Client: Which surface of this FAS1 domain-containing protein from Betaproteobacteria does my minibinder cover?

Target: MNTPDNDIVVNAANSPHFTTYSNALRAAGLESAYKGTGPFTVFAPTNDAFEKLPDGALNALLKDKAKLASVLNFHATRGAIYASEMRSHELPSLQGEALAITRSGTDLDTGFSVNGANGSKKEIEASNGIIHGIDTVMMPKG

Starting binder: MSRSDRILRAVRRHNRREIRRAMRRRDELIAAGLKELADASYERAQIDLWREYQALRRRLRRAERRAAQ

Here is the predicted structure of the unmutated complex.
Amino acid sequence: MNTPDNDIVVNAANSPHFTTYSNALRAAGLESAYKGTGPFTVFAPTNDAFEKLPDGALNALLKDKAKLASVLNFHATRGAIYASEMRSHELPSLQGEALAITRSGTDLDTGFSVNGANGSKKEIEASNGIIHGIDTVMMPKG
Amino acid sequence: MSRSDRILRAVRRHNRREIRRAMRRRDELIAAGLKELADASYERAQIDLWREYQALRRRLRRAERRAAQ
């Protein structure tokens, strides 16, 4: 499958690892935004990451569209950042609060974390950006 | 690996080097007390390199489709 021909929304929907993330984008009404020109970098929680939430927390988010949109926008930043290009630095999220990227290992190592969530090596290049899997859902403070 | 794939991989390696240079420039600007300029300059470099890469990728794919017809 040729993922660089499809946008972030299509690629997330087609991945078996990001089905919850894809449903969340739809529930929040963010699909049109993430089909935009970009480029975007999204730190998408895997399905396993969503399962780590306390019982009922995901359902509560899915019923609160404004909060869900805020959480999802916290997982995104402008620009196209491959894992191999990440360095330890801070970026603003689309939500507004900062994403603190911590690089682990050498330049050839694709290990990273963002706000304590670990990268899962599930990098997908899309037509309008890049998806990076992370192992934990990040919650903005505000 | 196709010729287009080799070209695109080489451009990505070049862009990786350019992003590293942009990050060093960002660090210099931050040290000079110019954080907003540093962040904006780094973001612009990211966007410009990405858009140029995608334009090349689209052009190479069109050429491949024409050659296959």

Consultant: Two binder helices lie across target strands and loops. The first covers the target's Y82 to H89, while the second runs past its R78, P39 and G129 toward D5. All structures and binding outcomes here are computed estimates, not measurements. Each mutant is compared with the template, the best design so far.

Client: What does M23→Q in the first helix do?

Consultant: Computed binding goes up. Methionine rests against target R87 and H89; glutamine keeps R87 and hydrogen-bonds to the backbone of target E85, probably anchoring the helix. Binder R26 now reaches target H89. This becomes the template.

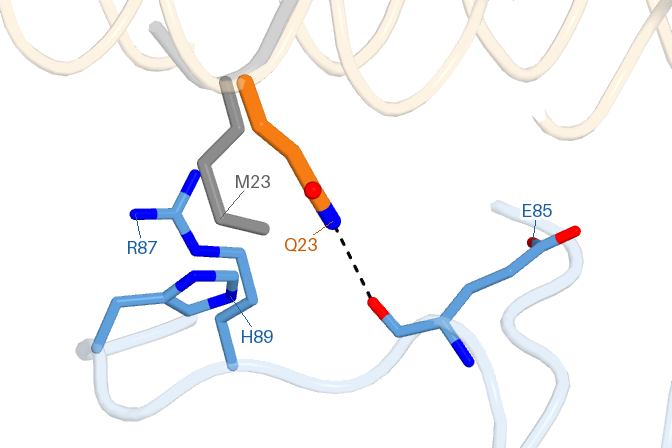
M23→Q near target E85, R87 and H89, with the old side chain gray, the new one orange and target residues blue. Throughout, dashed lines are the polar contacts of just the one model drawn; the text follows the consensus of the predictions, so the two can differ.

Client: And R12→A, earlier in that helix?

Consultant: Computed binding falls sharply, with no reliable placement on the target. Arginine lies against target Y82, a ring that alanine is presumably too short to reach.

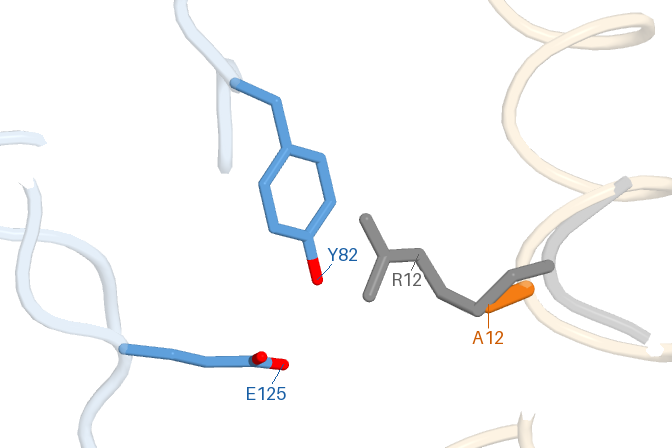
R12→A beside target Y82 and E125.

Client: How about R16→L with I47→L, one in each helix?

Consultant: This is expected to be a much weaker binder, and its position is uncertain. R16 meets target E85, while I47 touches target P39 and G79. Losing a positive charge beside an acid could matter, as could the altered branching at 47.

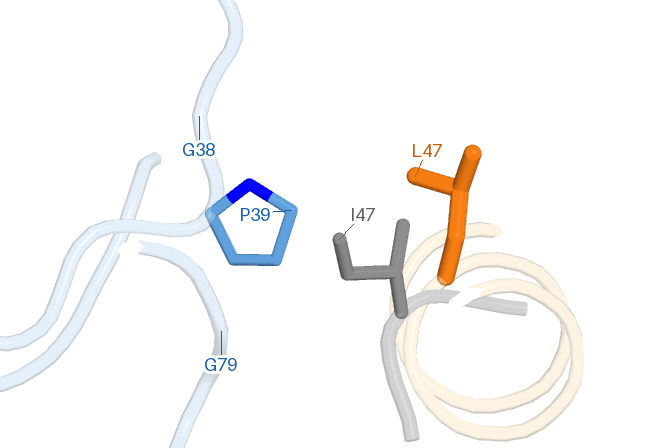
I47→L beside target G38, P39 and G79.

Client: What comes of I19→N in the first helix?

Consultant: Computed binding goes down. Asparagine keeps isoleucine's contact with target E85 and adds a hydrogen bond, but binder R26, I47 and W50 lose touch with target H89, G79 and Y82, respectively. Isoleucine may seat the helices better.

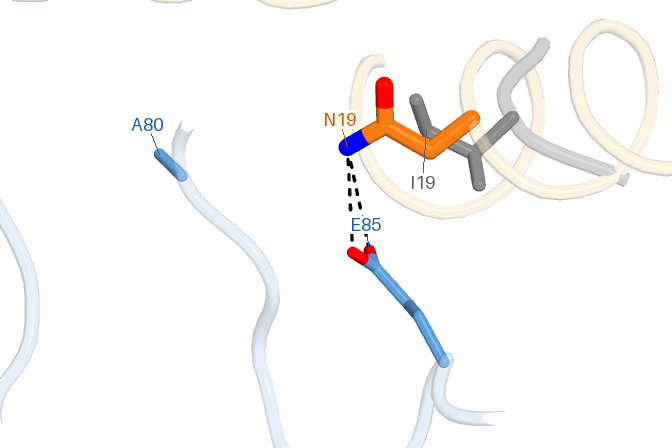
I19→N beside target A80 and E85.

Client: Take Q54→E with R57→V, in the second helix.

Consultant: Computed binding drops steeply, leaving no convincing complex. Q54 grazes target E125 and A126, while R57 bonds to the backbone of target P4 and forms a salt bridge with D5. Adding an acid near E125 and removing that bridge are both plausible causes.

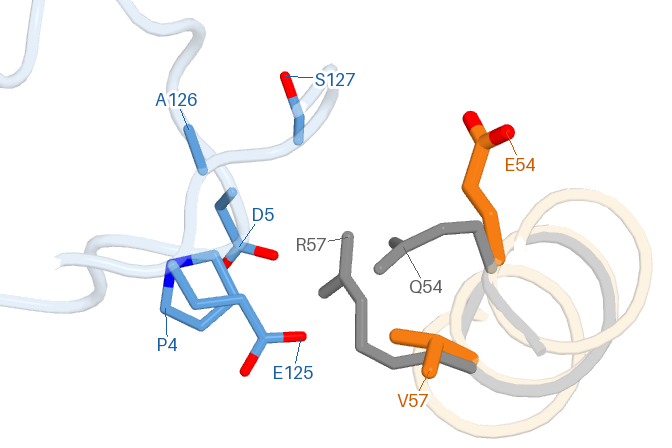
Q54→E and R57→V, overlaid on the template's pose, near target P4, D5 and E125 to S127.

Client: What about E43→Q, in the same helix?

Consultant: Computed binding is essentially unchanged. Both side chains touch target R78, and glutamine adds hydrogen bonds to its backbone and to target T77. Binder Q46 and I47 lose contacts around target G79, perhaps cancelling the gain. The template keeps E43.

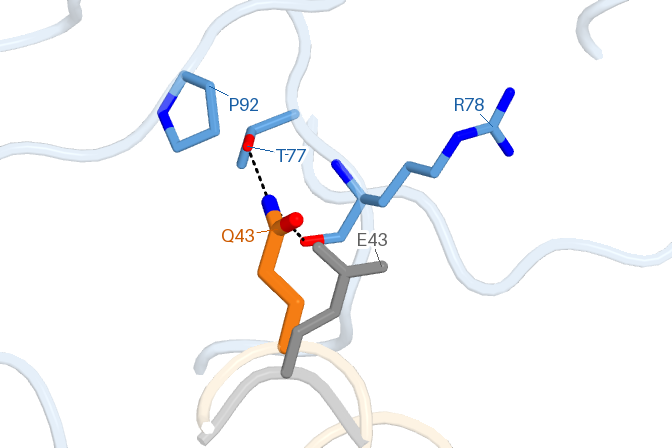
E43→Q among target T77, R78 and P92.

Client: And Q23→R?

Consultant: A far weaker binder is expected, with no dependable pose. Glutamine bonds to the backbone of target E85 and touches R87. Arginine would bring a longer, positive side chain beside that positive target residue, probably a poor match.

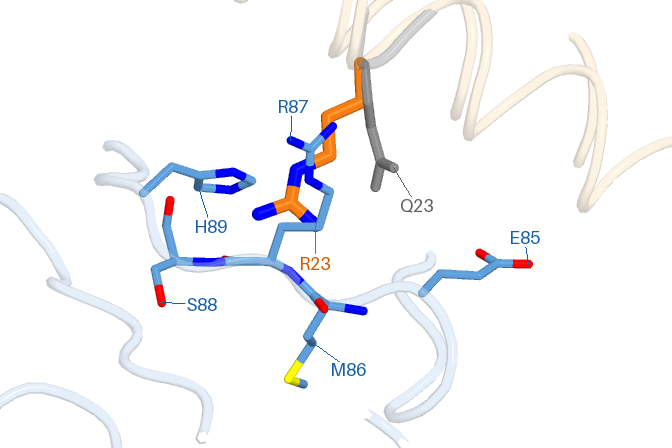
Q23→R, overlaid on the template's pose, along target E85 to H89.

Client: How does I19→L fare with Q46→K?

Consultant: Computed binding goes far down, and the binder finds no clear position. I19 contacts target E85; Q46, in the second helix, touches target G79 and bonds to the backbone of A80. Lysine may not reproduce that bond, but leucine could also be responsible.

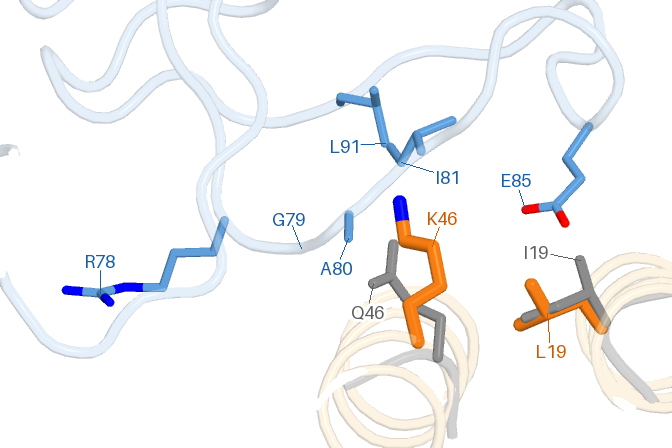
Q46→K and I19→L, overlaid on the template's pose, near target R78 to I81, E85 and L91.

Client: What happens with W50→F, in the second helix?

Consultant: It is expected to be a stronger binder. Phenylalanine keeps tryptophan's contacts with target P39, A80 and S127 to G129, though not Y82. Binder Q46 shifts from target G79 and the A80 backbone to I81, and binder R51 reaches target P39. The smaller ring may fit these loops better. F50 joins the template.

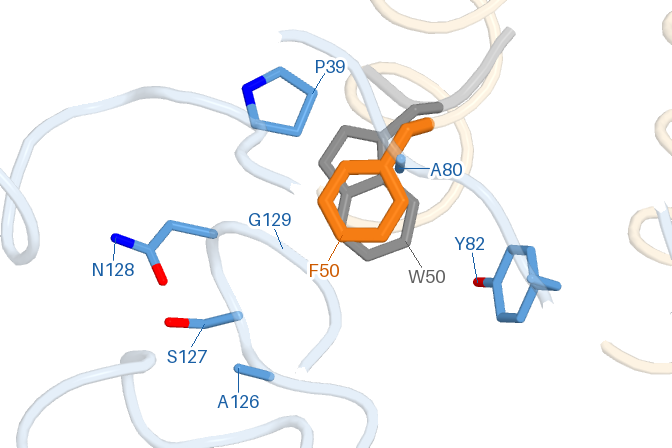
W50→F among target P39, A80, Y82 and A126 to G129.

Client: And R26→Y, in the first helix?

Consultant: Computed binding rises. Tyrosine touches target H89, as arginine does, and adds a hydrogen bond to the backbone of target E90. Binder D39 and Y42 also reach target P92 and L91, so the ring may help settle both helices against this strand. Y26 is carried forward.

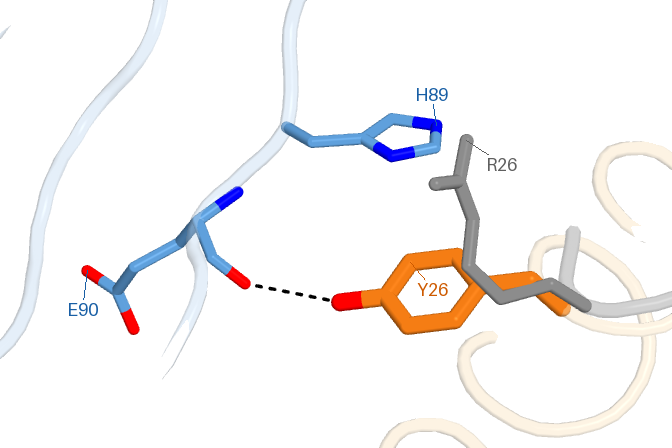
R26→Y beside target H89 and E90.

Client: What does F50→W do on this template?

Consultant: Computed binding goes down. Tryptophan gains target Y82 but loses S127, and binder Q46 leaves target G79. This again suggests the larger ring fits less well.

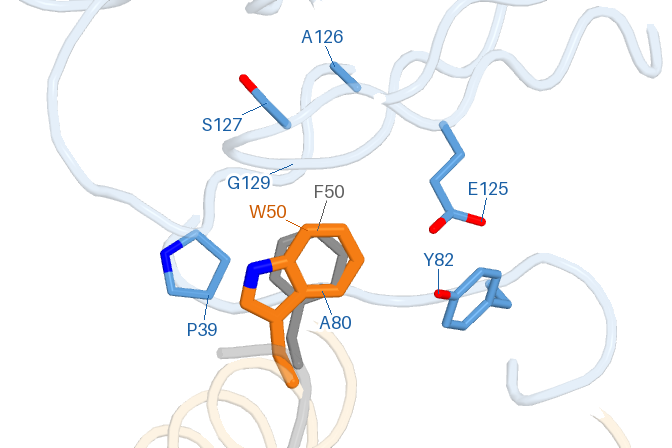
F50→W among target P39, A80, Y82, E125 to S127 and G129.

Client: How about E43→P with Q46→N?

Consultant: That pair is expected to make a weaker binder. Proline gives up glutamate's contact with target R78; asparagine keeps the bond to the target's A80 backbone but loses G79 and I81. Binder Y26, D39 and Y42 also lose contacts along target H89 to P92. Proline may distort the helix, though the shorter amide could contribute.

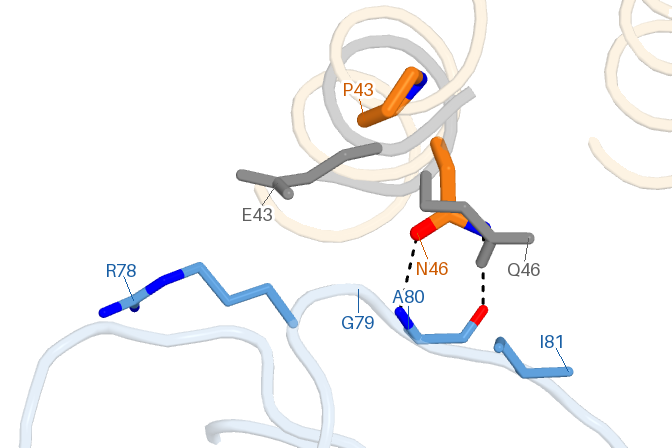
Q46→N and E43→P along target R78 to I81.

Client: And R20→V, in the first helix?

Consultant: Computed binding stays about level. Neither side chain makes a lasting contact with the target, which probably explains it. The template keeps R20.

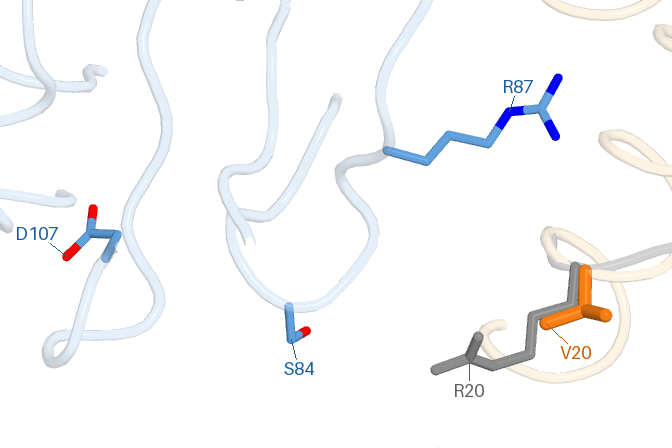
R20→V near target S84, R87 and D107.

Client: What about E43→Q with F50→L?

Consultant: Computed binding plunges, and no trustworthy pose remains. E43 touches target R78, and F50 sits among target P39, A80 and S127 to G129. Since E43→Q alone is neutral on an earlier template, suspicion falls on leucine, which lacks a broad, flat ring.

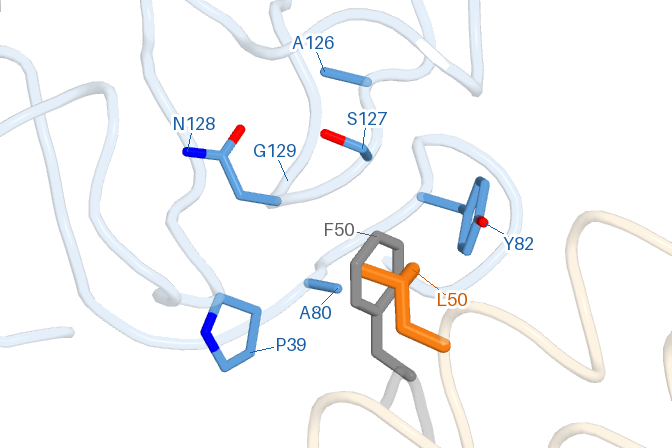
F50→L among target P39, A80, Y82 and A126 to G129.

Client: And D39→Y with E43→Q, both in the second helix?

Consultant: Computed binding goes up. Aspartate touches only target P92, whereas tyrosine covers E90 to P92 and hydrogen-bonds to E90. Glutamine goes from resting against target R78 to bonding with its backbone and T77, and touches L91 and P92. Tyrosine may drive the gain, but it is never tried alone. Both swaps enter the template.

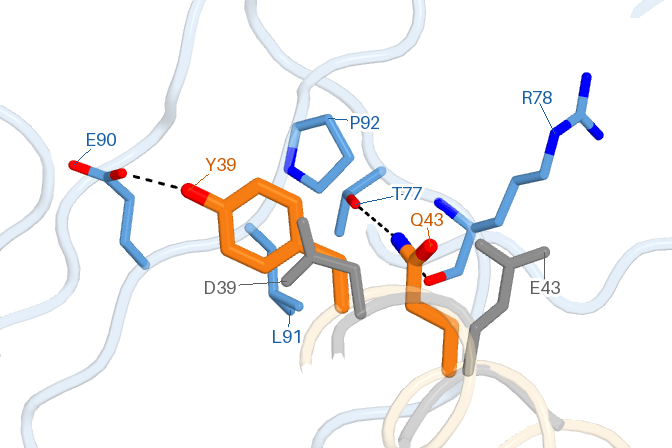
E43→Q and D39→Y beside target T77, R78 and E90 to P92.

Client: What of R51→K with R57→E, further along that helix?

Consultant: The mutant is expected to be a weaker binder. R51 bonds to the backbone of target G38 and touches P39; lysine only brushes that loop. Glutamate at 57 bonds to target T3 but gives up arginine's salt bridge with D5. Binder R12 also loses target Y82 and E85. Either swap could be the cause.

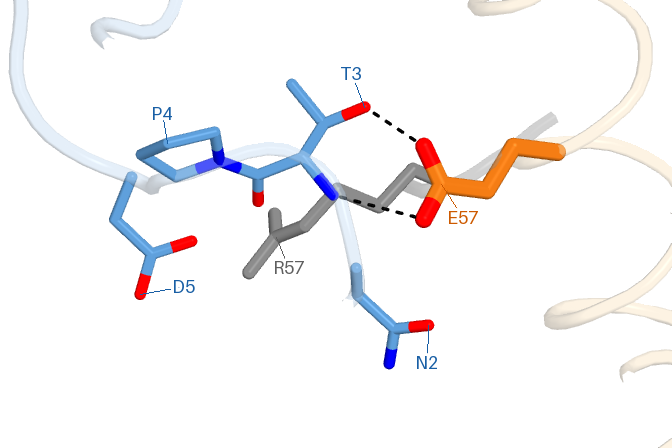
R57→E beside target N2, T3, P4 and D5.

Client: Which design comes out best overall?

Consultant: The one carrying M23→Q, R26→Y, D39→Y, E43→Q and W50→F. It is expected to be a far stronger binder than the starting design, and its interface is predicted with confidence.

Final binder: MSRSDRILRAVRRHNRREIRRAQRRYDELIAAGLKELAYASYQRAQIDLFREYQALRRRLRRAERRAAQ

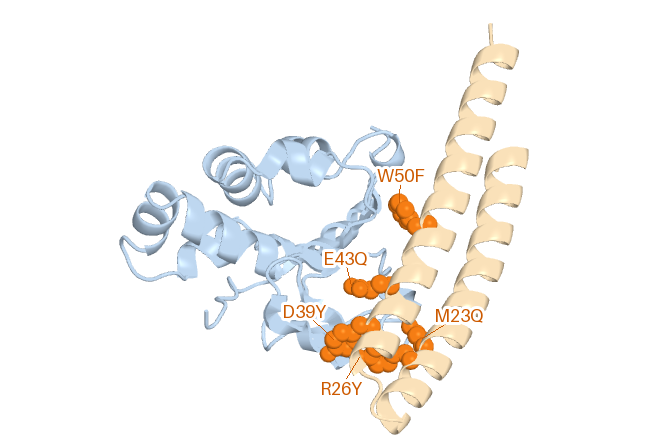
The final complex, with the target pale blue, the binder pale orange and side chains that differ from the start as orange spheres.

Client: So what does this target want from a binder?

Consultant: The predictions favor phenylalanine at binder position 50, among target P39, A80 and the S127 to G129 loop, and tyrosines at 26, 39 and 42 along target H89 to P92. They favor glutamines at 23, 43 and 46, bonding to target backbone, and isoleucine at 19. Arginine suits 12, against target Y82 and E85. The best design also keeps R51 at target G38, and R57 and R61 at target D5, though none of these is tested alone.

The predictions disfavor alanine at 12, asparagine at 19, arginine at 23 and tryptophan at 50. Leucine at 50, proline at 43 and acids at 54 or 57 look risky too, on evidence from paired swaps only.